Nanobody design against a Rothia Activator of Hsp90 ATPase homologue 1/2-like C-terminal domain-containing protein

Target sequence: MSVTKVPDEELLVFDHEIAADPKRVFTAYLDPSQLHRWYGPAGWRAQTDDLVVESVVGGIQRVRMVNDFDPGATCVLQSRFLAIEPYHELEYAEQLPNHLGEPSDILVYSRFRFHPETVITPEGVGEGTRITVEIGPMPPNVHEEIRTSWRSTFARLDALLTEHDDPEQEDASPEQTDDGPGQASDPR

Starting nanobody, numbered sequentially along the chain: QVQLQESGGGLVQAGGSLRLSCAASGSTFKFLDAGWYRQAPGKEREFVAGIDADGNTEYADSVKGRFTISRDNAKNTVYLQMNSLKPEDTAVYYCAVNYFSMFFSRLDDENKYDYWGQGTQVTVSS

Predicted starting complex, target first:
Amino acid sequence: MSVTKVPDEELLVFDHEIAADPKRVFTAYLDPSQLHRWYGPAGWRAQTDDLVVESVVGGIQRVRMVNDFDPGATCVLQSRFLAIEPYHELEYAEQLPNHLGEPSDILVYSRFRFHPETVITPEGVGEGTRITVEIGPMPPNVHEEIRTSWRSTFARLDALLTEHDDPEQEDASPEQTDDGPGQASDPR
Amino acid sequence: QVQLQESGGGLVQAGGSLRLSCAASGSTFKFLDAGWYRQAPGKEREFVAGIDADGNTEYADSVKGRFTISRDNAKNTVYLQMNSLKPEDTAVYYCAVNYFSMFFSRLDDENKYDYWGQGTQVTVSS
């Protein structure tokens, strides 16, 4: 099962533009040392304990999240990789959490594609990425809420990848790395 | 679009039993969480019981041991078995569901539920 079999009206699709090249963006998904710094919407923080990213097809991504305002509110975000195309594409099968914050049997599929794009910054012309996001099945009434949650998640990614004036970052190998699809969701 | 059809309400003597059903139509989704709420005249709507995707349940203290929530995912239906009914159980009972959430929330969090039924009256006579 994959996003390609989700009916159009049940598939959330949107883009996000980021001033970092596709290799840096892709690496931020699969490098556990970067993932925990950006993954999750406003109001939640990823924990470093028990962080798992097995970046091979069939491998598991697991990230424990804690609510910023209630430390007793915790959630485990768990996914399996369905596809890994280095620097170009990631696909996941995500388990929606139950009311105890544990992974359930209800699956949602996601695909992230990383397209090179020219960006103009105050420093000049540079390379960026358009991230195309597809997530489903989900009912249309939640599409805007989930898009907003992902926007807050991507704002953290933006900050991570633009916080340094380092024109070269070391090549991040897909073999080193892990990532889960950002389940951008809410307790709200 | 999504419609919830409640059934099984009615008049029953104290000590009796009723089984409420709530069938969801208009969607191909399995519901993630489902809950039952009730509202008696002059009172605020209150949580009765909830069930999540894995079958984990929560109950209001006033109904523990007497009420059982269950779900049939193949029929997209949630049930509330109500035993040992008391006059104070008299209320309009509402079912509520959501189909999607990326993070957990408590089953008694009324705001998690996106869809609500019209309600079914349960009246327990002395």

All structures and binding effects described here are computed, and none has been measured.

Variant 1. Together, L32I, E58R and L107V are predicted to diminish binding relative to the starting design, which remains the reference. In CDR1, Ile32 trades the target's Leu96 for its Ile106. CDR2 loses two hydrogen bonds to target His99, one from Asp52 and one from the replaced Glu58, while Val107 in CDR3 gains one through its backbone. Carboxylates may suit this histidine better than arginine does, although no mutation is tested alone.

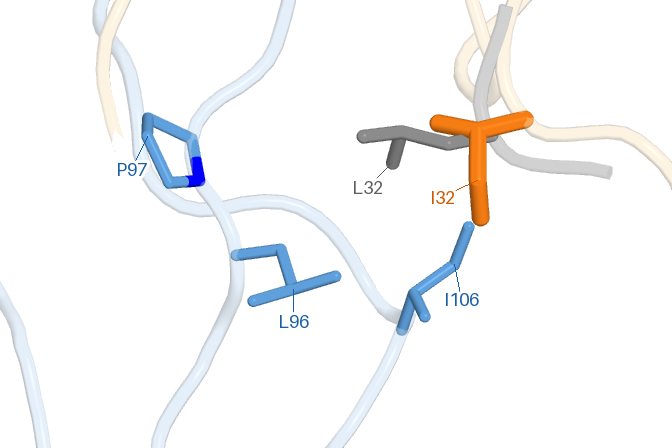
Close-up of L32I, with the old side chain in gray, the new one in orange, and target Leu96, Pro97 and Ile106 in blue. Only one of the repeated predictions is pictured each time, with dashes for its possible hydrogen bonds; the text counts only contacts that most of the models share.

Variant 2. L32V, D52R and S101K, one in each CDR, score far below the reference and are dropped. No reliable binding mode emerges, so the new contacts are unknown. In the reference, binder Leu32 rests against target Leu96, Ser101 grazes Leu96 and Pro97, and Asp52 hydrogen-bonds to the backbone and side chain of His99. Two long, positively charged side chains plausibly fit poorly against this loop.

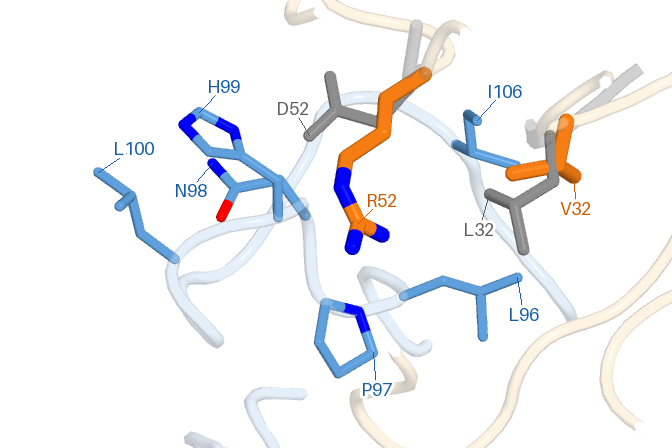
Close-up of D52R and L32V beside the target loop from Leu96 to Leu100, and Ile106.

Variant 3. With M102L, F104P and D108S, all in CDR3, the modelled interface improves, and this variant becomes the reference. Binder Met102 makes only glancing contacts, whereas Leu102 settles against target Pro41, Trp44 and Cys75, a largely nonpolar surface suited to leucine. Pro104 meets target Thr74, Leu100 and Gly101, keeping only the last of the phenylalanine's partners, and binder Ser105 gains a backbone-to-backbone hydrogen bond with target His99. Position 108 has no lasting contact before or after. Closer packing and a stiffer loop could both contribute.

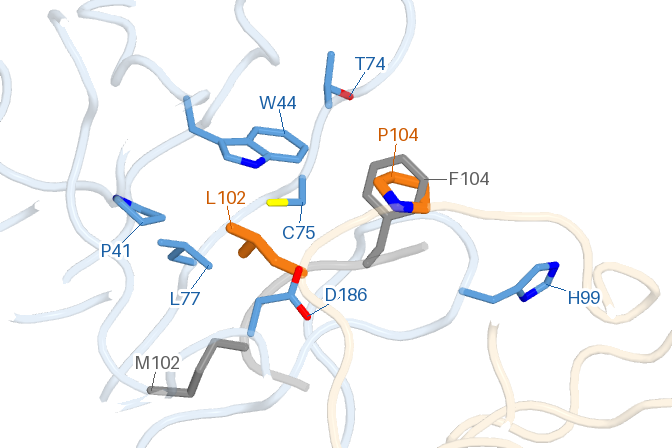
Close-up of F104P and M102L, with target residues including Pro41, Trp44, Thr74, Cys75 and His99.

Variant 4. E58D, L107F and D114Y score level with the reference and are not kept. In CDR3, Tyr114 reaches a target helix that the aspartate does not engage, touching Val142 and hydrogen-bonding to Glu145. Binder Phe107 lies against target His99 as the leucine does, while Asp58 gives up an already faint contact there. Binder Ser105 loses its backbone bond to His99, so gains and losses may cancel.

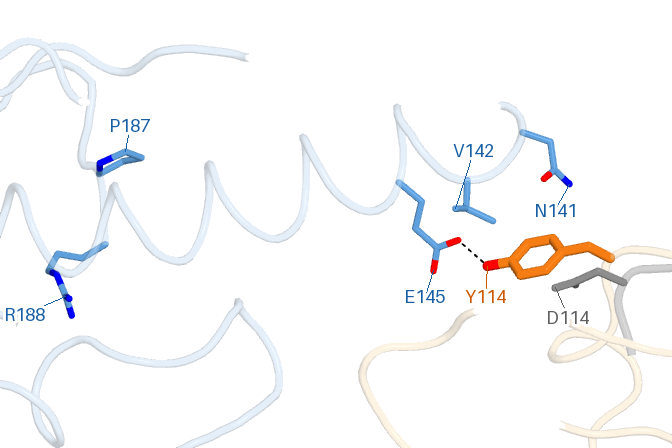
Close-up of D114Y, with target residues including Asn141, Val142 and Glu145.

Variant 5. The combination of K30T and D33N in CDR1 with R106S in CDR3 is predicted to stabilize the complex and becomes the reference. The mutated sites change little: Thr30 keeps the lysine's contact with target Ile106, Asn33 only brushes His99 as the aspartate does, and Ser106 loses the arginine's marginal contact with His99. Elsewhere, binder Val2 gains target Pro139, and Phe29 moves from Glu10 toward Leu96 and Ile106. Removing three charges near a partly nonpolar surface may help, but the contacts single out no cause.

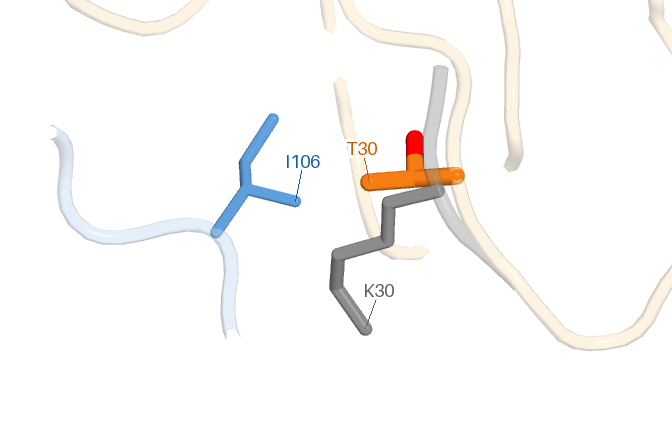
Close-up of K30T beside target Ile106.

Variant 6. T28S, F31W and S105N make the modelled interaction much weaker, and the reference stands. Binder Phe31 scarcely meets the target, while the larger Trp31 lies across its Pro137, Met138 and Pro139, and the nanobody shifts. In CDR1, Ser27 and the new Ser28 no longer hydrogen-bond to target Glu10. In CDR3, Asn105 lacks the serine's backbone bond to His99. The new contacts apparently cannot make up for these losses.

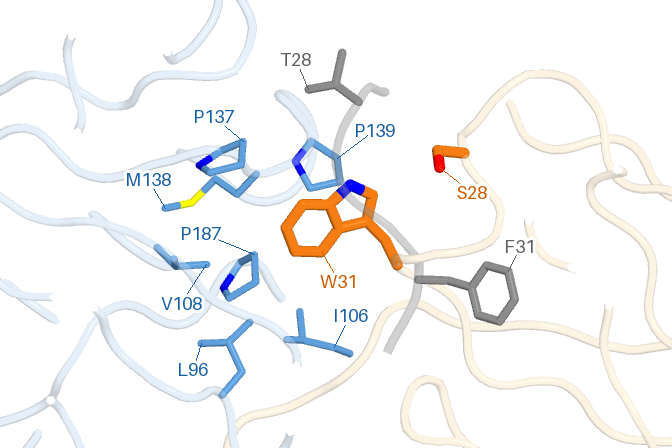
Close-up of F31W and T28S, with target residues including Leu96, Ile106, Pro137, Met138 and Pro139.

Variant 7. G26T alone is predicted to destabilize the complex and is set aside. The CDR1 glycine only skims target Glu10, and threonine finds no lasting partner. The binder moves, bringing its Thr28 and Phe31 onto target Pro139 but losing the Ser27 hydrogen bond and the Thr28 backbone bond to Glu10. Glycine may permit a backbone shape that a β-branched residue resists.

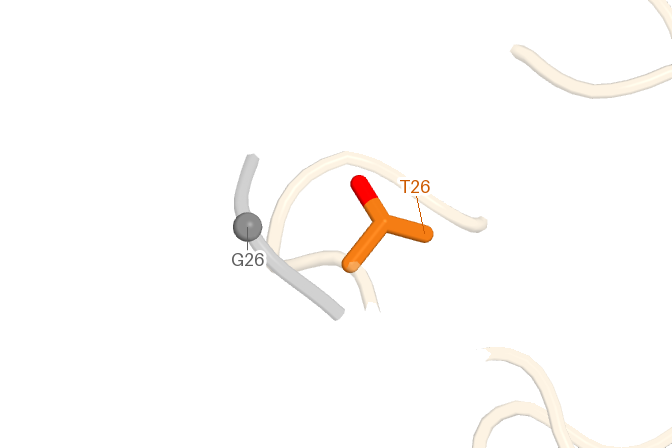
Close-up of G26T, with no target residue near enough to be drawn.

Variant 8. F29A is predicted to boost binding and is carried forward as the reference. The CDR1 phenylalanine contacts target Leu96, Ile106, Val108, Pro137 and Met138, whereas alanine keeps only Pro137. This mutation is responsible on its own, yet lost contacts do not explain a gain. One possibility is that the ring crowds the site and a methyl group lets the loop sit more comfortably.

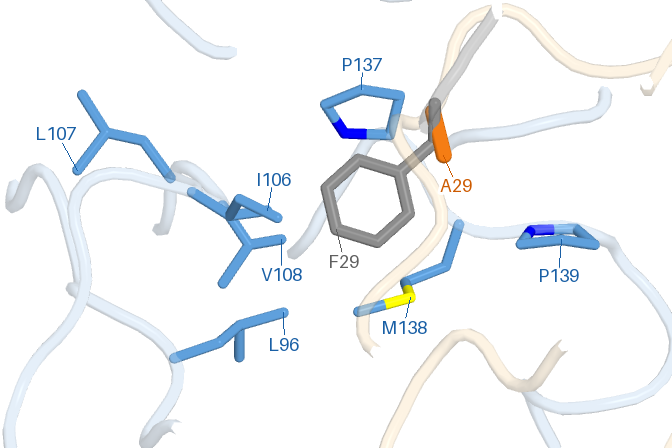
Close-up of F29A, with target residues including Leu96, Ile106, Val108, Pro137 and Met138.

Variant 9. Under D52S, E58V and Y115M, the modelled interface deteriorates, so the reference is unchanged. In CDR2, Ser52 still touches target His99 without the aspartate's hydrogen bonds, and Val58 loses the glutamate's bond to the same residue. In CDR3, Met115 stays against target Asn141 but lacks the tyrosine's hydrogen bond. Each mutation removes a polar link, which probably explains the decline, though their shares cannot be separated.

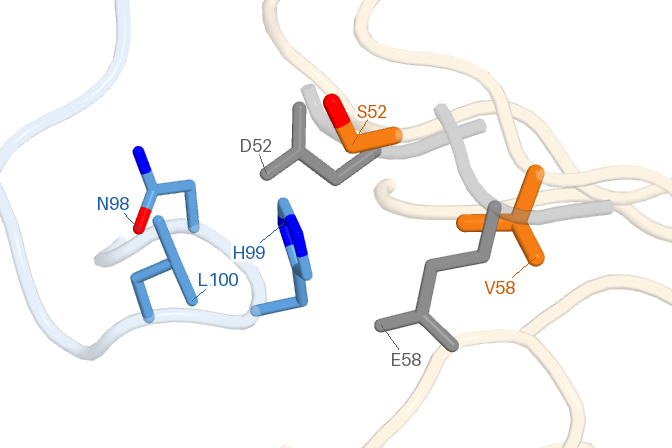
Close-up of D52S and E58V beside target Asn98, His99 and Leu100.

Variant 10. Y115H leaves predicted binding essentially unchanged and is not adopted. The binder's histidine preserves the hydrogen bond to target Asn141 while giving up the tyrosine's packing against it. This suggests that a smaller polar ring is enough at this CDR3 position.

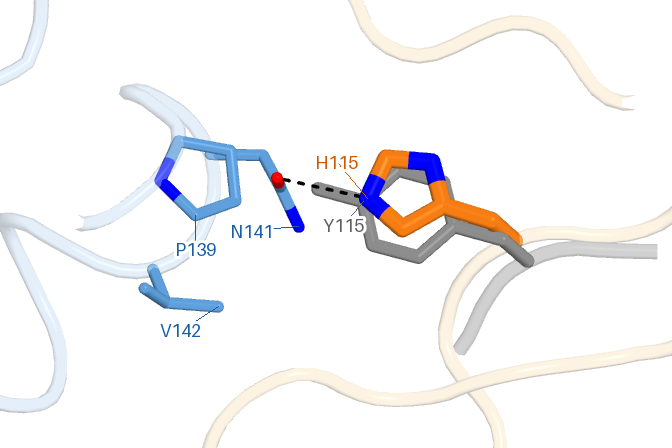
Close-up of Y115H beside target Pro139, Asn141 and Val142.

Variant 11. S27D, D52S and P104S are predicted to diminish binding sharply and are discarded. The complex cannot be placed reliably, so only the old contacts offer clues. Binder Ser27 hydrogen-bonds to target Glu10, which an aspartate could repel. Binder Asp52 holds target His99, and Pro104 fits against Ala73, Thr74 and Leu100. All three CDRs may therefore be disturbed at once.

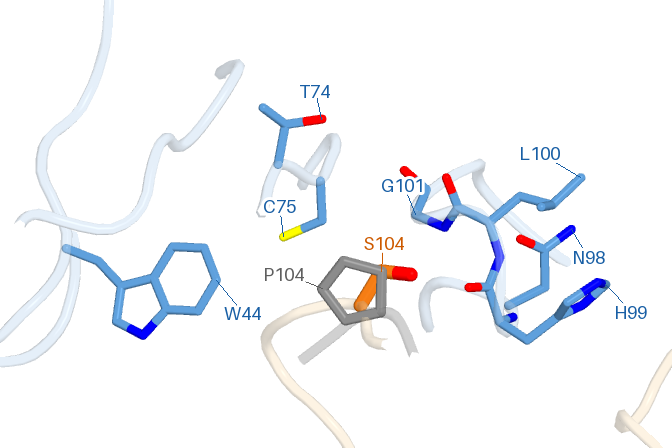
Close-up of P104S, with target residues including Trp44, Thr74, Cys75, His99 and Leu100.

Variant 12. The modelled interaction gets weaker with Y99T, and the reference keeps its tyrosine. That CDR3 ring lies against target Pro139, a common aromatic–proline pairing, while the shorter threonine hardly reaches Pro139 or Leu96. Binder Val2 also loses Pro139, and two CDR1 hydrogen bonds to target Glu10 disappear. Despite some new packing elsewhere, the ring seems to support this side of the interface.

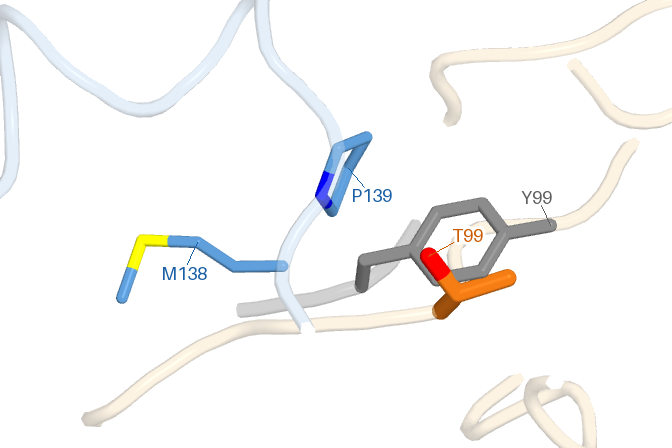
Close-up of Y99T beside target Met138 and Pro139.

Variant 13. F31Y scores about the same as the reference and is not retained. Either ring at this CDR1 position makes only slight contact with target Ile106, and the added hydroxyl finds no target partner, which fits the neutral result.

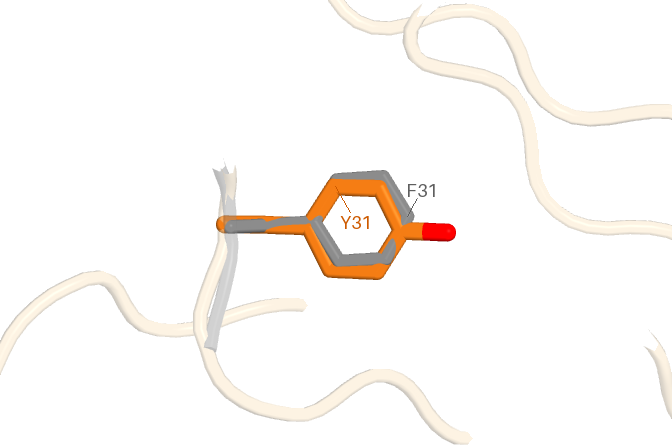
Close-up of F31Y, with no target residue within drawing range.

Variant 14. D54W scores below the reference and is left out. The CDR2 aspartate hydrogen-bonds to target Asn98 and touches Ser104. Tryptophan leans on Asn98 but keeps neither interaction, and binder Leu102 loses target Pro97. This polar stretch of loop appears to prefer a small hydrogen-bond acceptor to a bulky ring.

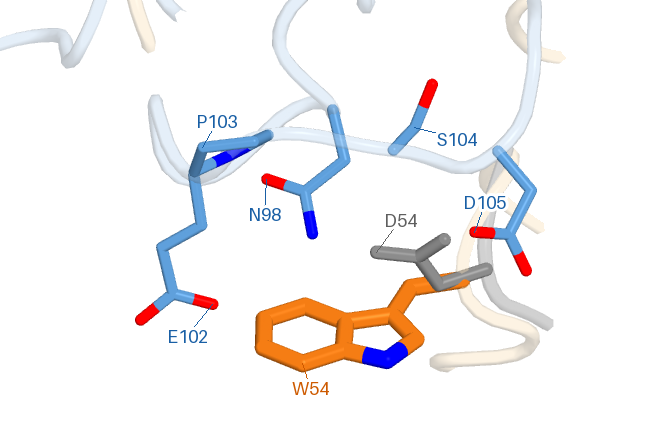
Close-up of D54W, with target residues including Asn98, Ser104 and Asp105.

Variant 15. T28K has no appreciable effect on predicted binding, and the reference stays. In CDR1, lysine keeps the backbone hydrogen bond to target Glu10 but exchanges the threonine's side-chain bond and packing there for contact with Pro7. No salt bridge appears, and the backbone bond may matter more than the side chain.

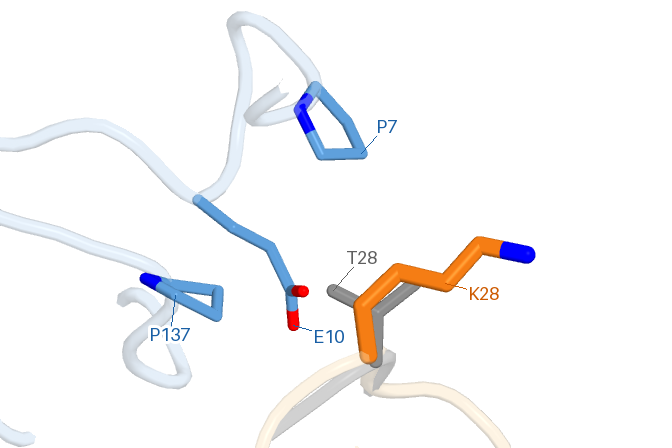
Close-up of T28K beside target Pro7, Glu10 and Pro137.

The best design overall is variant 8, which carries F29A, K30T, D33N, M102L, F104P, R106S and D108S. It scores far above the starting design, and its interface is predicted with confidence.

Final nanobody: QVQLQESGGGLVQAGGSLRLSCAASGSTATFLNAGWYRQAPGKEREFVAGIDADGNTEYADSVKGRFTISRDNAKNTVYLQMNSLKPEDTAVYYCAVNYFSLFPSSLSDENKYDYWGQGTQVTVSS

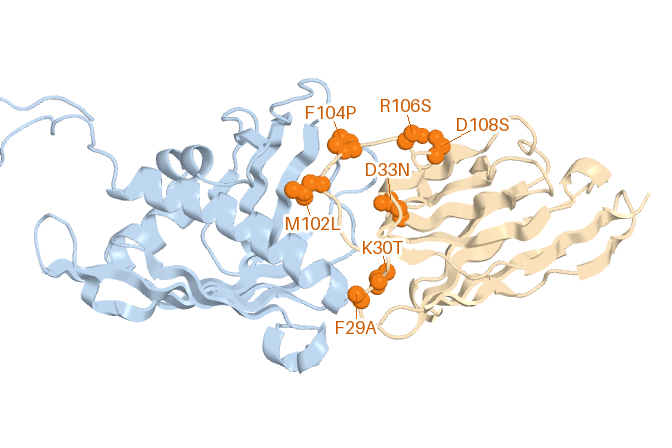
The whole final complex, with the target in pale blue, the binder in pale orange, and side chains that differ from the start as orange spheres.

The predictions favor a binder that surrounds the target's Asn98–His99 loop with hydrogen bonds. Binder Asp52, Glu58 and the Ser105 backbone hold His99, while Asp54 holds Asn98. Nonpolar CDR3 residues cover the neighboring surface: Phe100 meets target Leu96, Met138 and Ile146, Leu102 and Phe103 share Trp44, and Pro104 sits by Ala73, Thr74 and Leu100. Leu102 and Pro104 are supported only as part of a combined change.

Elsewhere, the models favor binder Tyr99 against target Pro139, and tyrosine or histidine at binder position 115 to hydrogen-bond with Asn141. In CDR1 they prefer glycine at 26 and alanine over phenylalanine at 29, with Ser27 and the backbone of residue 28 bonded to target Glu10. Tyrosine at 31 and lysine at 28 are tolerated.

The single mutations to avoid, on these predictions, are G26T, D54W and Y99T. Replacing binder Asp52 or adding an acid at position 27 also looks risky, although that evidence comes only from combinations. Extra contact with this target is not enough by itself, and the models generally disfavor it when it costs the hydrogen bonds to Glu10, Asn98 or His99.